The target is a SWIM zinc finger family protein from an unclassified Cenarchaeum, possibly a single domain of it: MNSREERGQAIAQRKNQIHRIDNTNYQANSQSSNKQYDIISIEYGWTCSCPDHRFRHVCCKHIHAVEISRKMREAVQKTVTIR

The starting binder is a nanobody of 119 residues: EVQLLESGGGLVQPGGSLRLSCAASGRTSGILWMAWFRQAPGKERELVSEINSRNPPDYADSVKGRFTISRDNSKNTLYLQMNSLKPEDTAVYYCNAFIRRRGLGYEYWGQGTLVTVSS

In silico complex, binder last:
């Protein structure tokens, strides 16, 4: 697991850091400032408005956090549906 | 379906100022953010500044305090005020827009406007 994946997991596990607007539109709190970033679905994956993604064209920790958050929500929904 | 047209480039002496404009036309609803990029000869395109509705504008470290990005939503026009210009600012400047439409994001680019800073 690379460093961005590890940081993304930490963000997803923290309370109130990832906000779902809908299935294709998320917001993530900056971990170093009071800024918020938009994570938006695109044809082949996700884009993020954060400088790491914008400058480096890599899967940033915020995109990883959104992906992990989606999997965690899916797992909870699966448990509720089974009951 | 979105067209971005830059203008305002030119030749200017070090220490001078220019104001770039980018007019967005066509199907412009859903623009989430807009940005200026630049590309100097032989270098990769780099983000200069971006503006969205959520955060204060962001700037590359090399232009902070000298450049100011702004947007006039009523005219769908993006601006870049460039002060205290340096030879290192010489580049083609590109307008960029990110639009969300029916749950998907799309990116659009202008053709560019040349800025030359030389004594």
């Amino acid at each position: 697991m690379n460093s961005r994946e590890e940081r993304g997991q930490a963000i997803a596990q923290r309370k109130n850091q990832i906000h779902r607007i809908d299935n294709t539109n998320y917001q993530a709190n900056s971990q170093s400032s009071n800024k918020q970033y938009d994570i938006i679905s695109i044809e082949y994956g996700w884009t993020c408005s954060c400088p790491d993604h914008r400058f480096r064209h890599v899967c940033c920790k915020h995109i990883h956090a959104v992906e992990i958050s989606r999997k965690m929500r899916e797992a909870v929904q699966k448990t509720v549906t089974i009951r | 379906e979105v067209q971005l047209l830059e203008s305002g480039g030119g030749l200017v002496q070090p220490g001078g100022s220019l104001r770039l404009s980018c007019a967005a036309s066509g199907r412009t609803s859903g623009i989430l953010w807009m940005a200026w990029f630049r590309q100097a000869p032989g270098k990769e395109r780099e983000l200069v500044s971006e503006i969205n509705s959520r955060n204060p504008p962001d700037y590359a470290d090399s232009v902070k305090g000298r450049f100011t990005i702004s947007r006039d939503n009523s005219k769908n026009t993006l601006y870049l005020q460039m002060n205290s210009l340096k030879p290192e600012d010489t580049a083609v400047y590109y307008c960029n827009a990110f639009i969300r439409r029916r749950g998907l994001g799309y990116e659009y680019w202008g053709q560019g406007t040349l800025v030359t800073v030389s004594s």

Residues are numbered sequentially along each chain, not by an antibody scheme. All structures and binding outcomes here come from computation, and none has been measured.

The site lies across the target's strands and adjoining loops and reaches onto a helix. Target I40, I42 and T47 form a largely nonpolar patch, met by the binder's CDR1 and CDR3. Around it lie charged target residues: D22 faces CDR3, while K35, D38 and the helical R54 face CDR2. Target F55 rests against L47 of the binder's framework. Both chains have an R54, so watch which is meant. Mutations are always in the binder, and each variant is made from and compared with the current lead, initially the starting design.

## Variant 1: R54Y, G105Y

Binder R54, in CDR2, forms a salt bridge with target D38 and lies against Q27 and Q36. G105, in CDR3, makes a backbone-to-backbone hydrogen bond with target S41. The variant ranks lower, with no reliable pose. Tyrosine cannot replace the charge at 54 and may crowd the close backbone approach at 105.

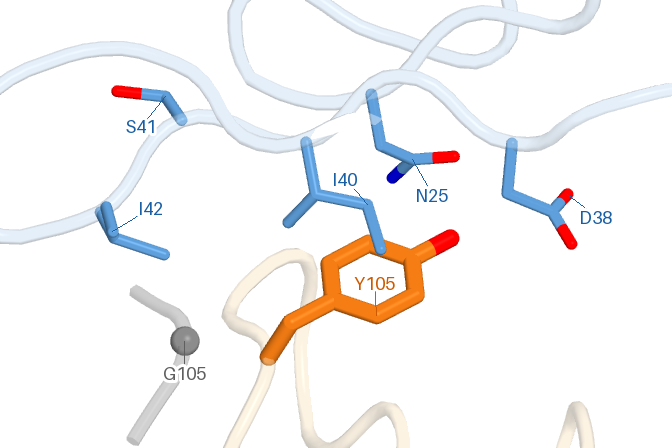
G105Y near target I40, S41 and I42, with the old side chain gray, the new one orange and target residues blue. Throughout, dashed lines are the polar contacts of just the one model drawn; the text follows the consensus of the predictions, so the two can differ.

## Variant 2: W33K, N96D

W33, in CDR1, covers target T47, S49 and R54, and N96, in CDR3, hydrogen-bonds to that same arginine. The pair is predicted to impair binding, and the placement becomes uncertain. Aspartate could in principle suit an arginine, but lysine removes a broad ring and may be repelled by it.

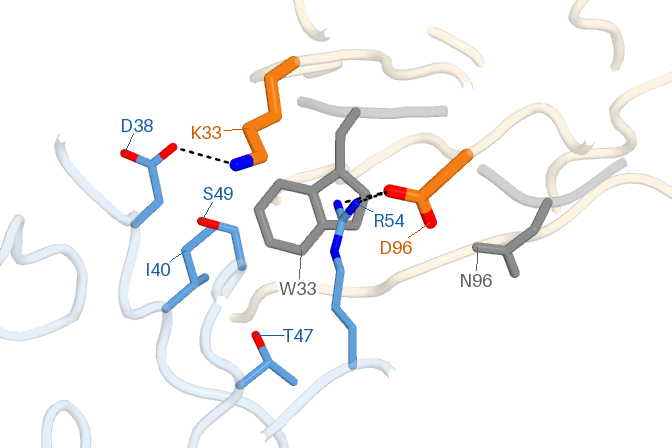
W33K and N96D with target T47, S49 and R54.

## Variant 3: R54G, N55S, G105S

Binder R54 pairs with target D38, N55 touches target K35 and hydrogen-bonds to the Q36 backbone, and G105 bonds to target S41. This combination ranks worse and yields no dependable complex. Shortening both CDR2 side chains probably loosens that loop's hold, though the serine at 105 could also contribute.

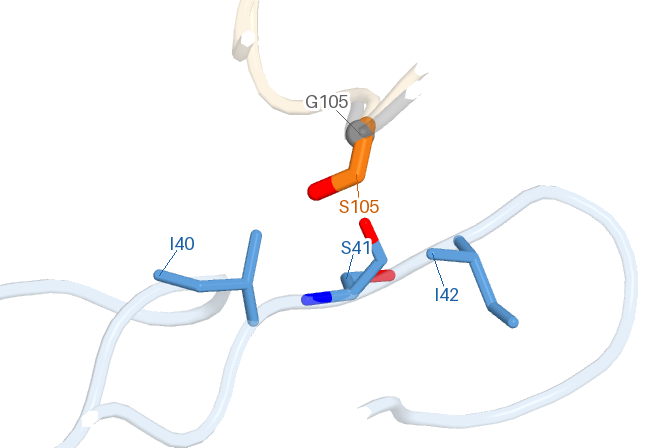
G105S, laid onto the earlier design's pose, beside target I40, S41 and I42.

## Variant 4: R54N, D58N

Binder R54 and D58 form salt bridges with target D38 and K35, respectively. Neutralizing both is computed to be unfavorable. No trustworthy pose emerges, plausibly because asparagine keeps the ability to hydrogen-bond but gives up the charge attraction.

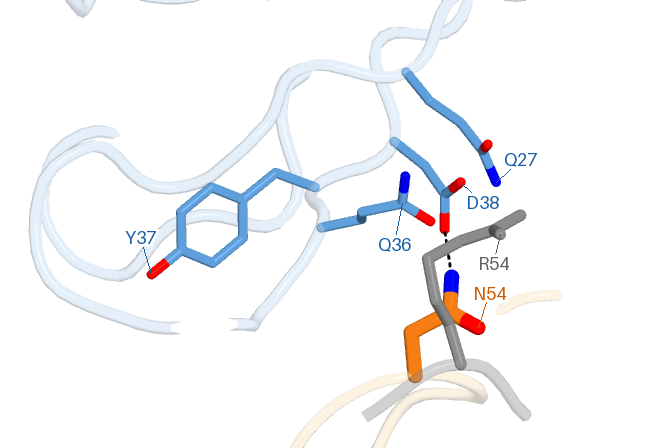
R54N with target Q27, Q36, Y37 and D38.

## Variant 5: W33D

Here only the tryptophan over target T47, S49 and R54 changes. The mutation is predicted to be damaging, leaving the binder without a settled position. In this lead, where binder E50 already pairs with target R54, another acid apparently cannot make up for the lost ring.

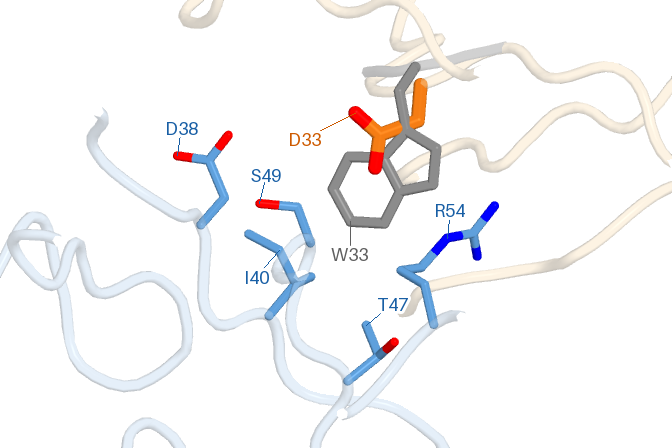
W33D, laid onto the earlier design's pose, near target T47, S49 and R54.

## Variant 6: E50R, R54Y

E50, in CDR2, forms a salt bridge with target R54, while the binder's own R54 pairs with target D38. The result ranks lower, and its pose is unresolved. Both pairings are removed, and arginine at 50 would probably face a like charge.

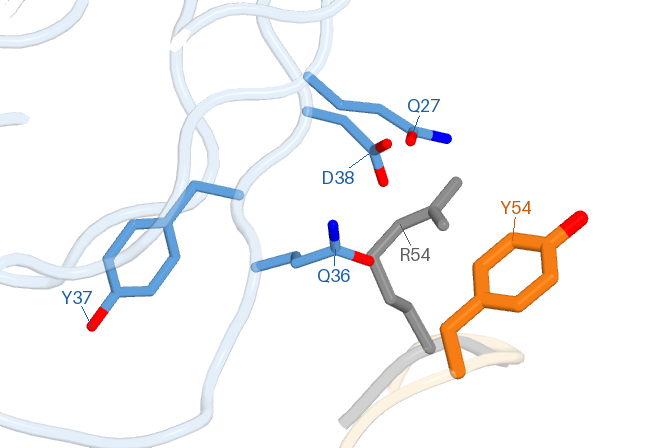
R54Y, laid onto the earlier design's pose, near target Q27, Q36 and D38.

## Variant 7: R100S

R100, in CDR3, forms a salt bridge with target D22, hydrogen-bonds to T24 and lies along N25 and I40. Serine here is predicted to impair binding, and no convincing complex forms. This lone change suggests that arginine matters, with its charged tip serving the polar residues and its long stem covering I40.

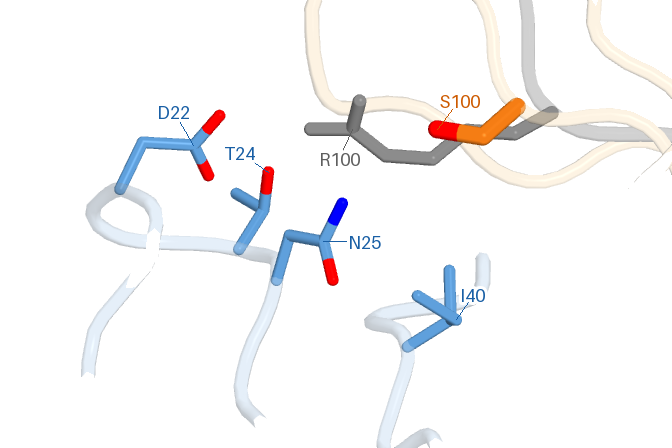
R100S with target D22, T24, N25 and I40.

## Variant 8: L32F, N55D

L32, in CDR1, rests on target I40, and N55 contacts target K35 and the Q36 backbone. The variant ranks worse, with no clear binding geometry. A rigid ring may fit poorly against I40, or aspartate may fail because it cannot donate a hydrogen bond as asparagine does.

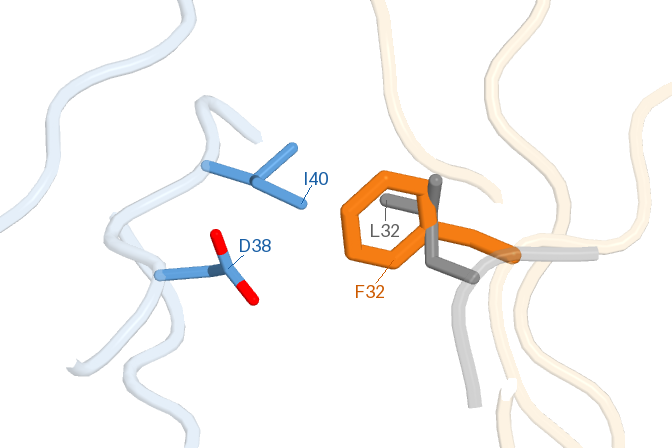
L32F beside target D38 and I40.

## Variant 9: L32M, F98L

L32 touches target I40, and F98, in CDR3, spans target I40, I42 and T47. Together these mutations rank higher, and the variant becomes the current lead. M32 keeps the contact with I40, while L98 meets I40 and T47 but no longer I42. The contacts alone do not explain the gain. Flexible aliphatic chains may fit this patch more comfortably, but neither mutation can be credited separately.

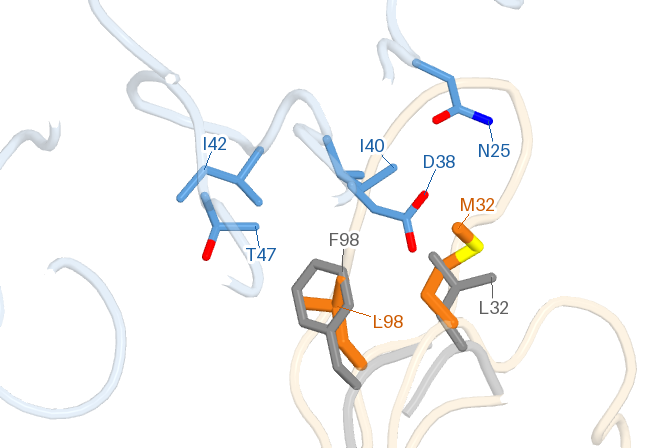
L32M and F98L with target I40, I42 and T47.

## Variant 10: N55M, D58W, L104V

N55 contacts target K35 and Q36, D58 pairs with target K35, and L104, in CDR3, lies against target S41 and I42. The set is predicted to be severely damaging, and the pose is no longer credible. Losing polar CDR2 contacts while shortening a CDR3 side chain may weaken both sides of the interface at once.

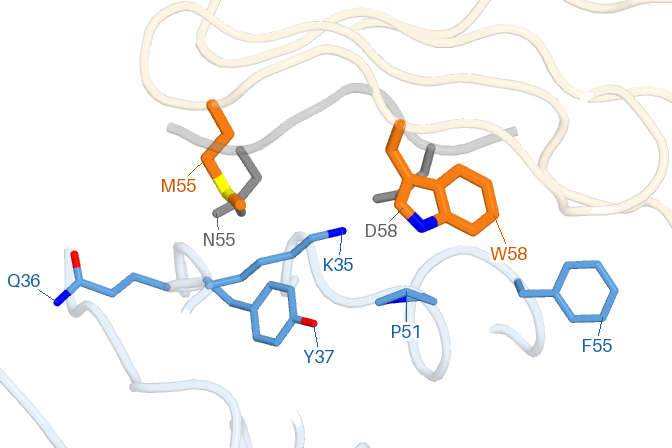
N55M and D58W near target K35, Q36, Y37 and P51.

## Variant 11: L98V, L104M, E107M

L98 sits on target I40 and T47, L104 on target S41 and I42, and E107, also in CDR3, only grazes target R54. This variant ranks far lower and cannot be placed reliably. Valine may be too short for the nonpolar patch, although either methionine could share the blame.

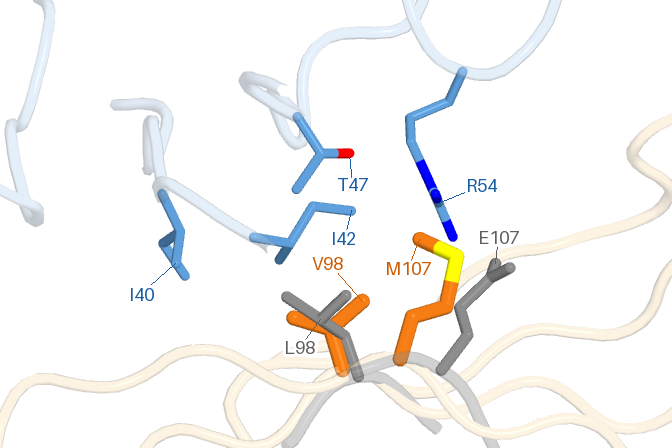
L98V and E107M with target I40, I42, T47 and R54.

## Variant 12: N52D, P56W

Both CDR2 residues are marginal at the interface, N52 brushing target S49 and P56 brushing target K35. The pair is predicted to be advantageous and is carried into the current lead. W56 now lies against K35, and binder D58 gains contact with target P51, while binder N55 loses its hold on K35 and Q36. Because D52 sits near the like-charged target D38, the likelier benefit is the tryptophan covering the lysine's hydrocarbon stem, though this is not tested alone.

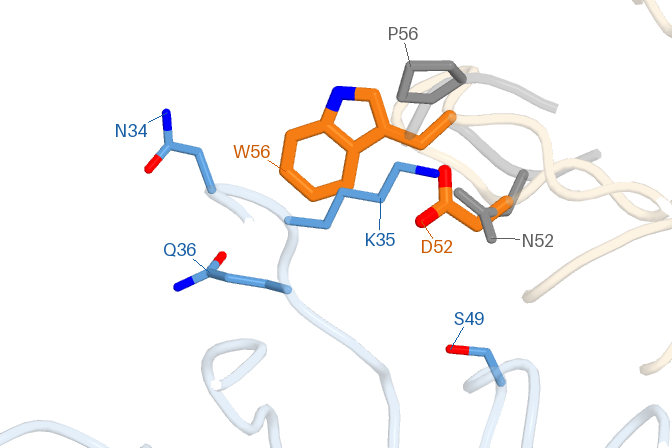
N52D and P56W with target K35, Q36 and S49.

## Variant 13: M32H, R54H

M32 now touches target D38 and I40, and binder R54 contacts target Q36 and pairs with D38. The histidines are computed to be strongly unfavorable, with no dependable pose. Being mostly uncharged at neutral pH and fairly polar, histidine is probably a poor substitute for either arginine or methionine.

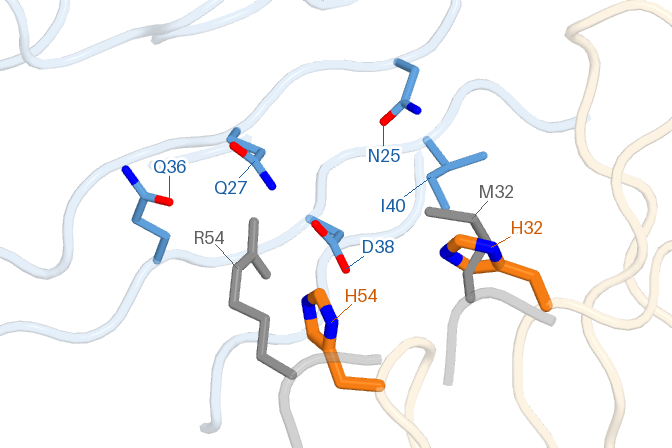
M32H and R54H with target Q36, D38 and I40.

## Variant 14: L98A

L98 covers target I40 and T47. Trimming it to alanine ranks far worse and leaves the complex undefined. Since nothing else changes, the position seems to need real nonpolar bulk, which leucine or phenylalanine supplies and a methyl group does not.

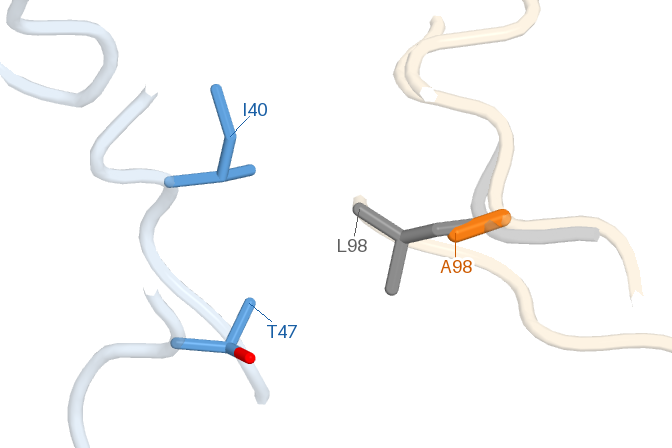
L98A, laid onto the earlier design's pose, facing target I40 and T47.

## Variant 15: W33T, D52T

In the current lead, W33 spreads over target D38, I40, T47, C48, S49 and R54, and D52 is close to target D38. The threonines are predicted to impair binding greatly, and no firm pose results. Any relief of charge repulsion at 52 is presumably outweighed by losing the ring with nothing to compensate.

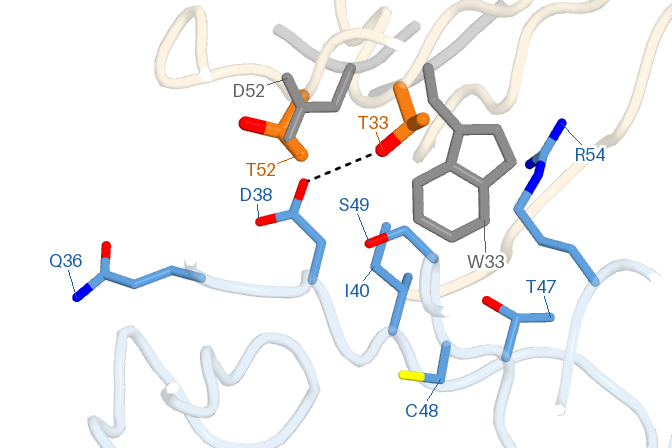
W33T and D52T with target D38, I40, T47, S49 and R54.

## Variant 16: W33K, R100Y

W33 holds that broad patch, including target R54, while R100 engages target D22, T24, N25 and I40. The variant ranks much lower, its placement uncertain. Lysine again brings a positive charge toward the target's arginine, and tyrosine cannot form the salt bridge to D22, so both are plausible causes.

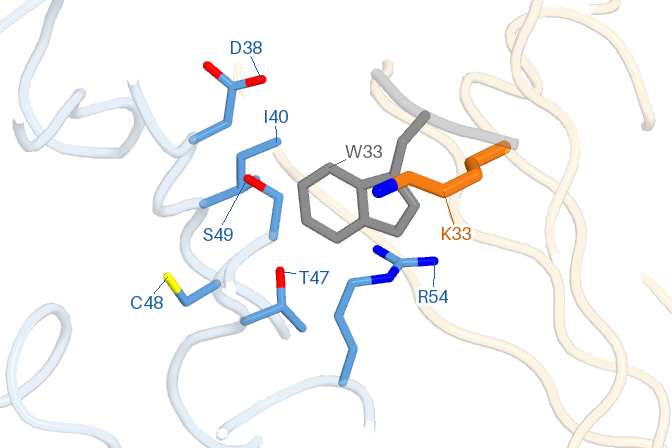
W33K near target I40, T47, S49 and R54.

## Variant 17: N96S, R100I, L104F

N96 by now makes only slight contact with target R54, R100 pairs with target D22, and L104 rests on target S41 and I42. These changes are predicted to be highly damaging, with no reliable complex. Loss of the arginine is the natural suspect, given variant 7, but the other mutations may add to it.

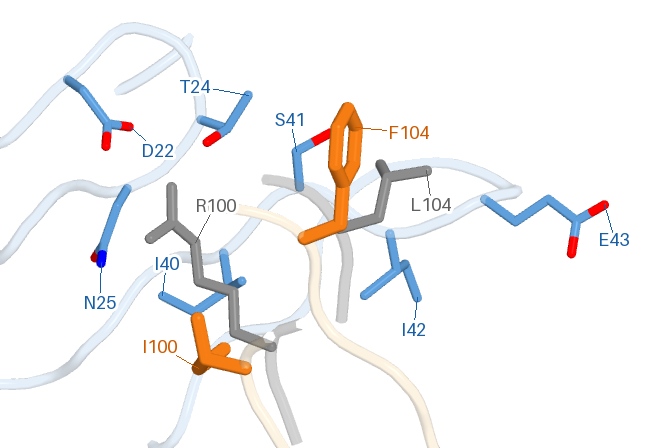
R100I and L104F with target D22, T24, I40, S41 and I42.

## Variant 18: E50Y

E50 lies against target R54 and forms a salt bridge with it. Tyrosine is predicted to improve binding, making this the current lead. Y50 hydrogen-bonds to the backbone of target S49 and packs against S49, R54 and F55. Elsewhere, binder S53 gains a hydrogen bond to target D38, and D52 no longer crowds that acid. The salt bridges from binder D58 to target K35 and binder E107 to target R54 also disappear. A well-fitted ring with a hydrogen-bonding tip seems to be worth more here than the charge it replaces.

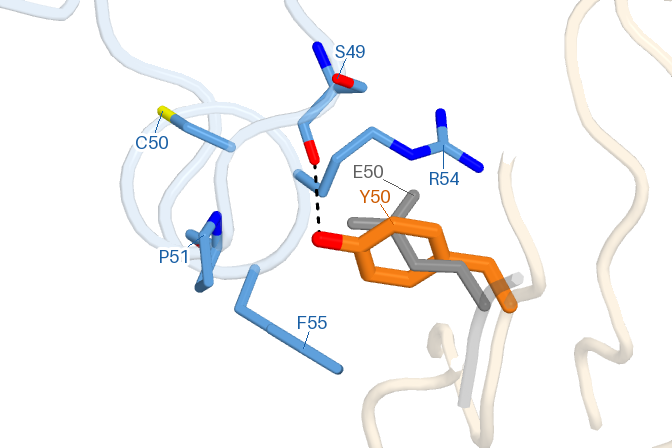
E50Y with target S49, C50, R54 and F55.

## Variant 19: W33D, D58W, Y59P

W33 covers target I40, T47, C48, S49 and R54. D58 now rests on target F55, which Y59 only skims. The combination ranks better and becomes the current lead. D33 forms a salt bridge with target R54, W58 lies across target K35, Y37 and P51, and P59 stays peripheral. Binder Y50 adds a hydrogen bond to the target C50 backbone, while W56 loses contact with target Q36.

W33D ranked lower in variant 5, as did the set containing D58W in variant 10, so context seems to matter. With Y50 in place of E50, target R54 has an aromatic neighbor and lacks an acidic partner, a role D33 can fill. Likewise, D58 has already lost its salt bridge, so replacing it may cost little. No mutation here can be credited alone.

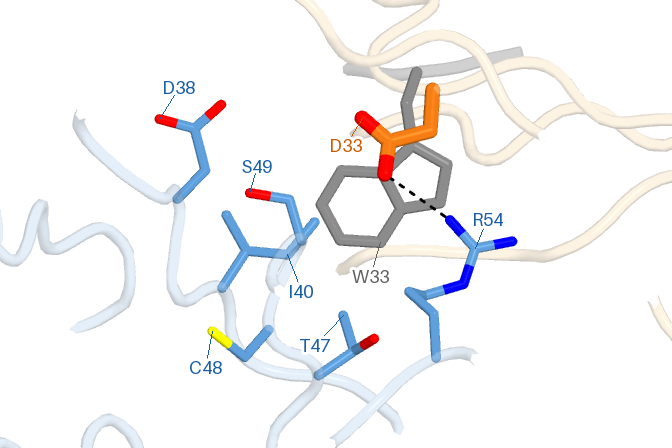
W33D with target I40, T47, S49 and R54.

## What this target favors

Variant 19 is the best design overall, ranking far higher than the start, with a confidently modelled interface. It carries L32M, W33D, E50Y, N52D, P56W, D58W, Y59P and F98L.

Its sequence is: EVQLLESGGGLVQPGGSLRLSCAASGRTSGIMDMAWFRQAPGKERELVSYIDSRNWPWPADSVKGRFTISRDNSKNTLYLQMNSLKPEDTAVYYCNALIRRRGLGYEYWGQGTLVTVSS

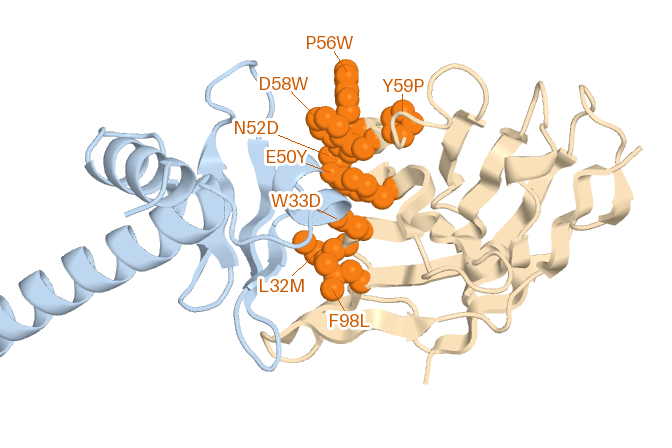
The final complex, with the target pale blue, the binder pale orange and side chains that differ from the start as orange spheres.

The predictions favor arginines at binder positions 54 and 100, facing target D38 and D22. Every variant replacing either ranks lower, though only 100 is tested alone. Target I40 suits medium-sized nonpolar side chains, here M32 and L98. Binder G103, L104 and G105 hold target T24, S41 and I42, and are best left alone on the limited evidence available.

Around target R54, the predictions favor an aromatic ring together with an acid, first W33 with E50 and ultimately Y50 with D33. Tryptophans at binder 56 and 58 suit the surface around target K35, with W58 reaching Y37 and P51, while framework L47 and A60 meet target F55.

The changes to avoid are positive charges at binder 33 or 50, a very small side chain at 98, and removing the ring at 33 before another aromatic residue is there to cover target R54.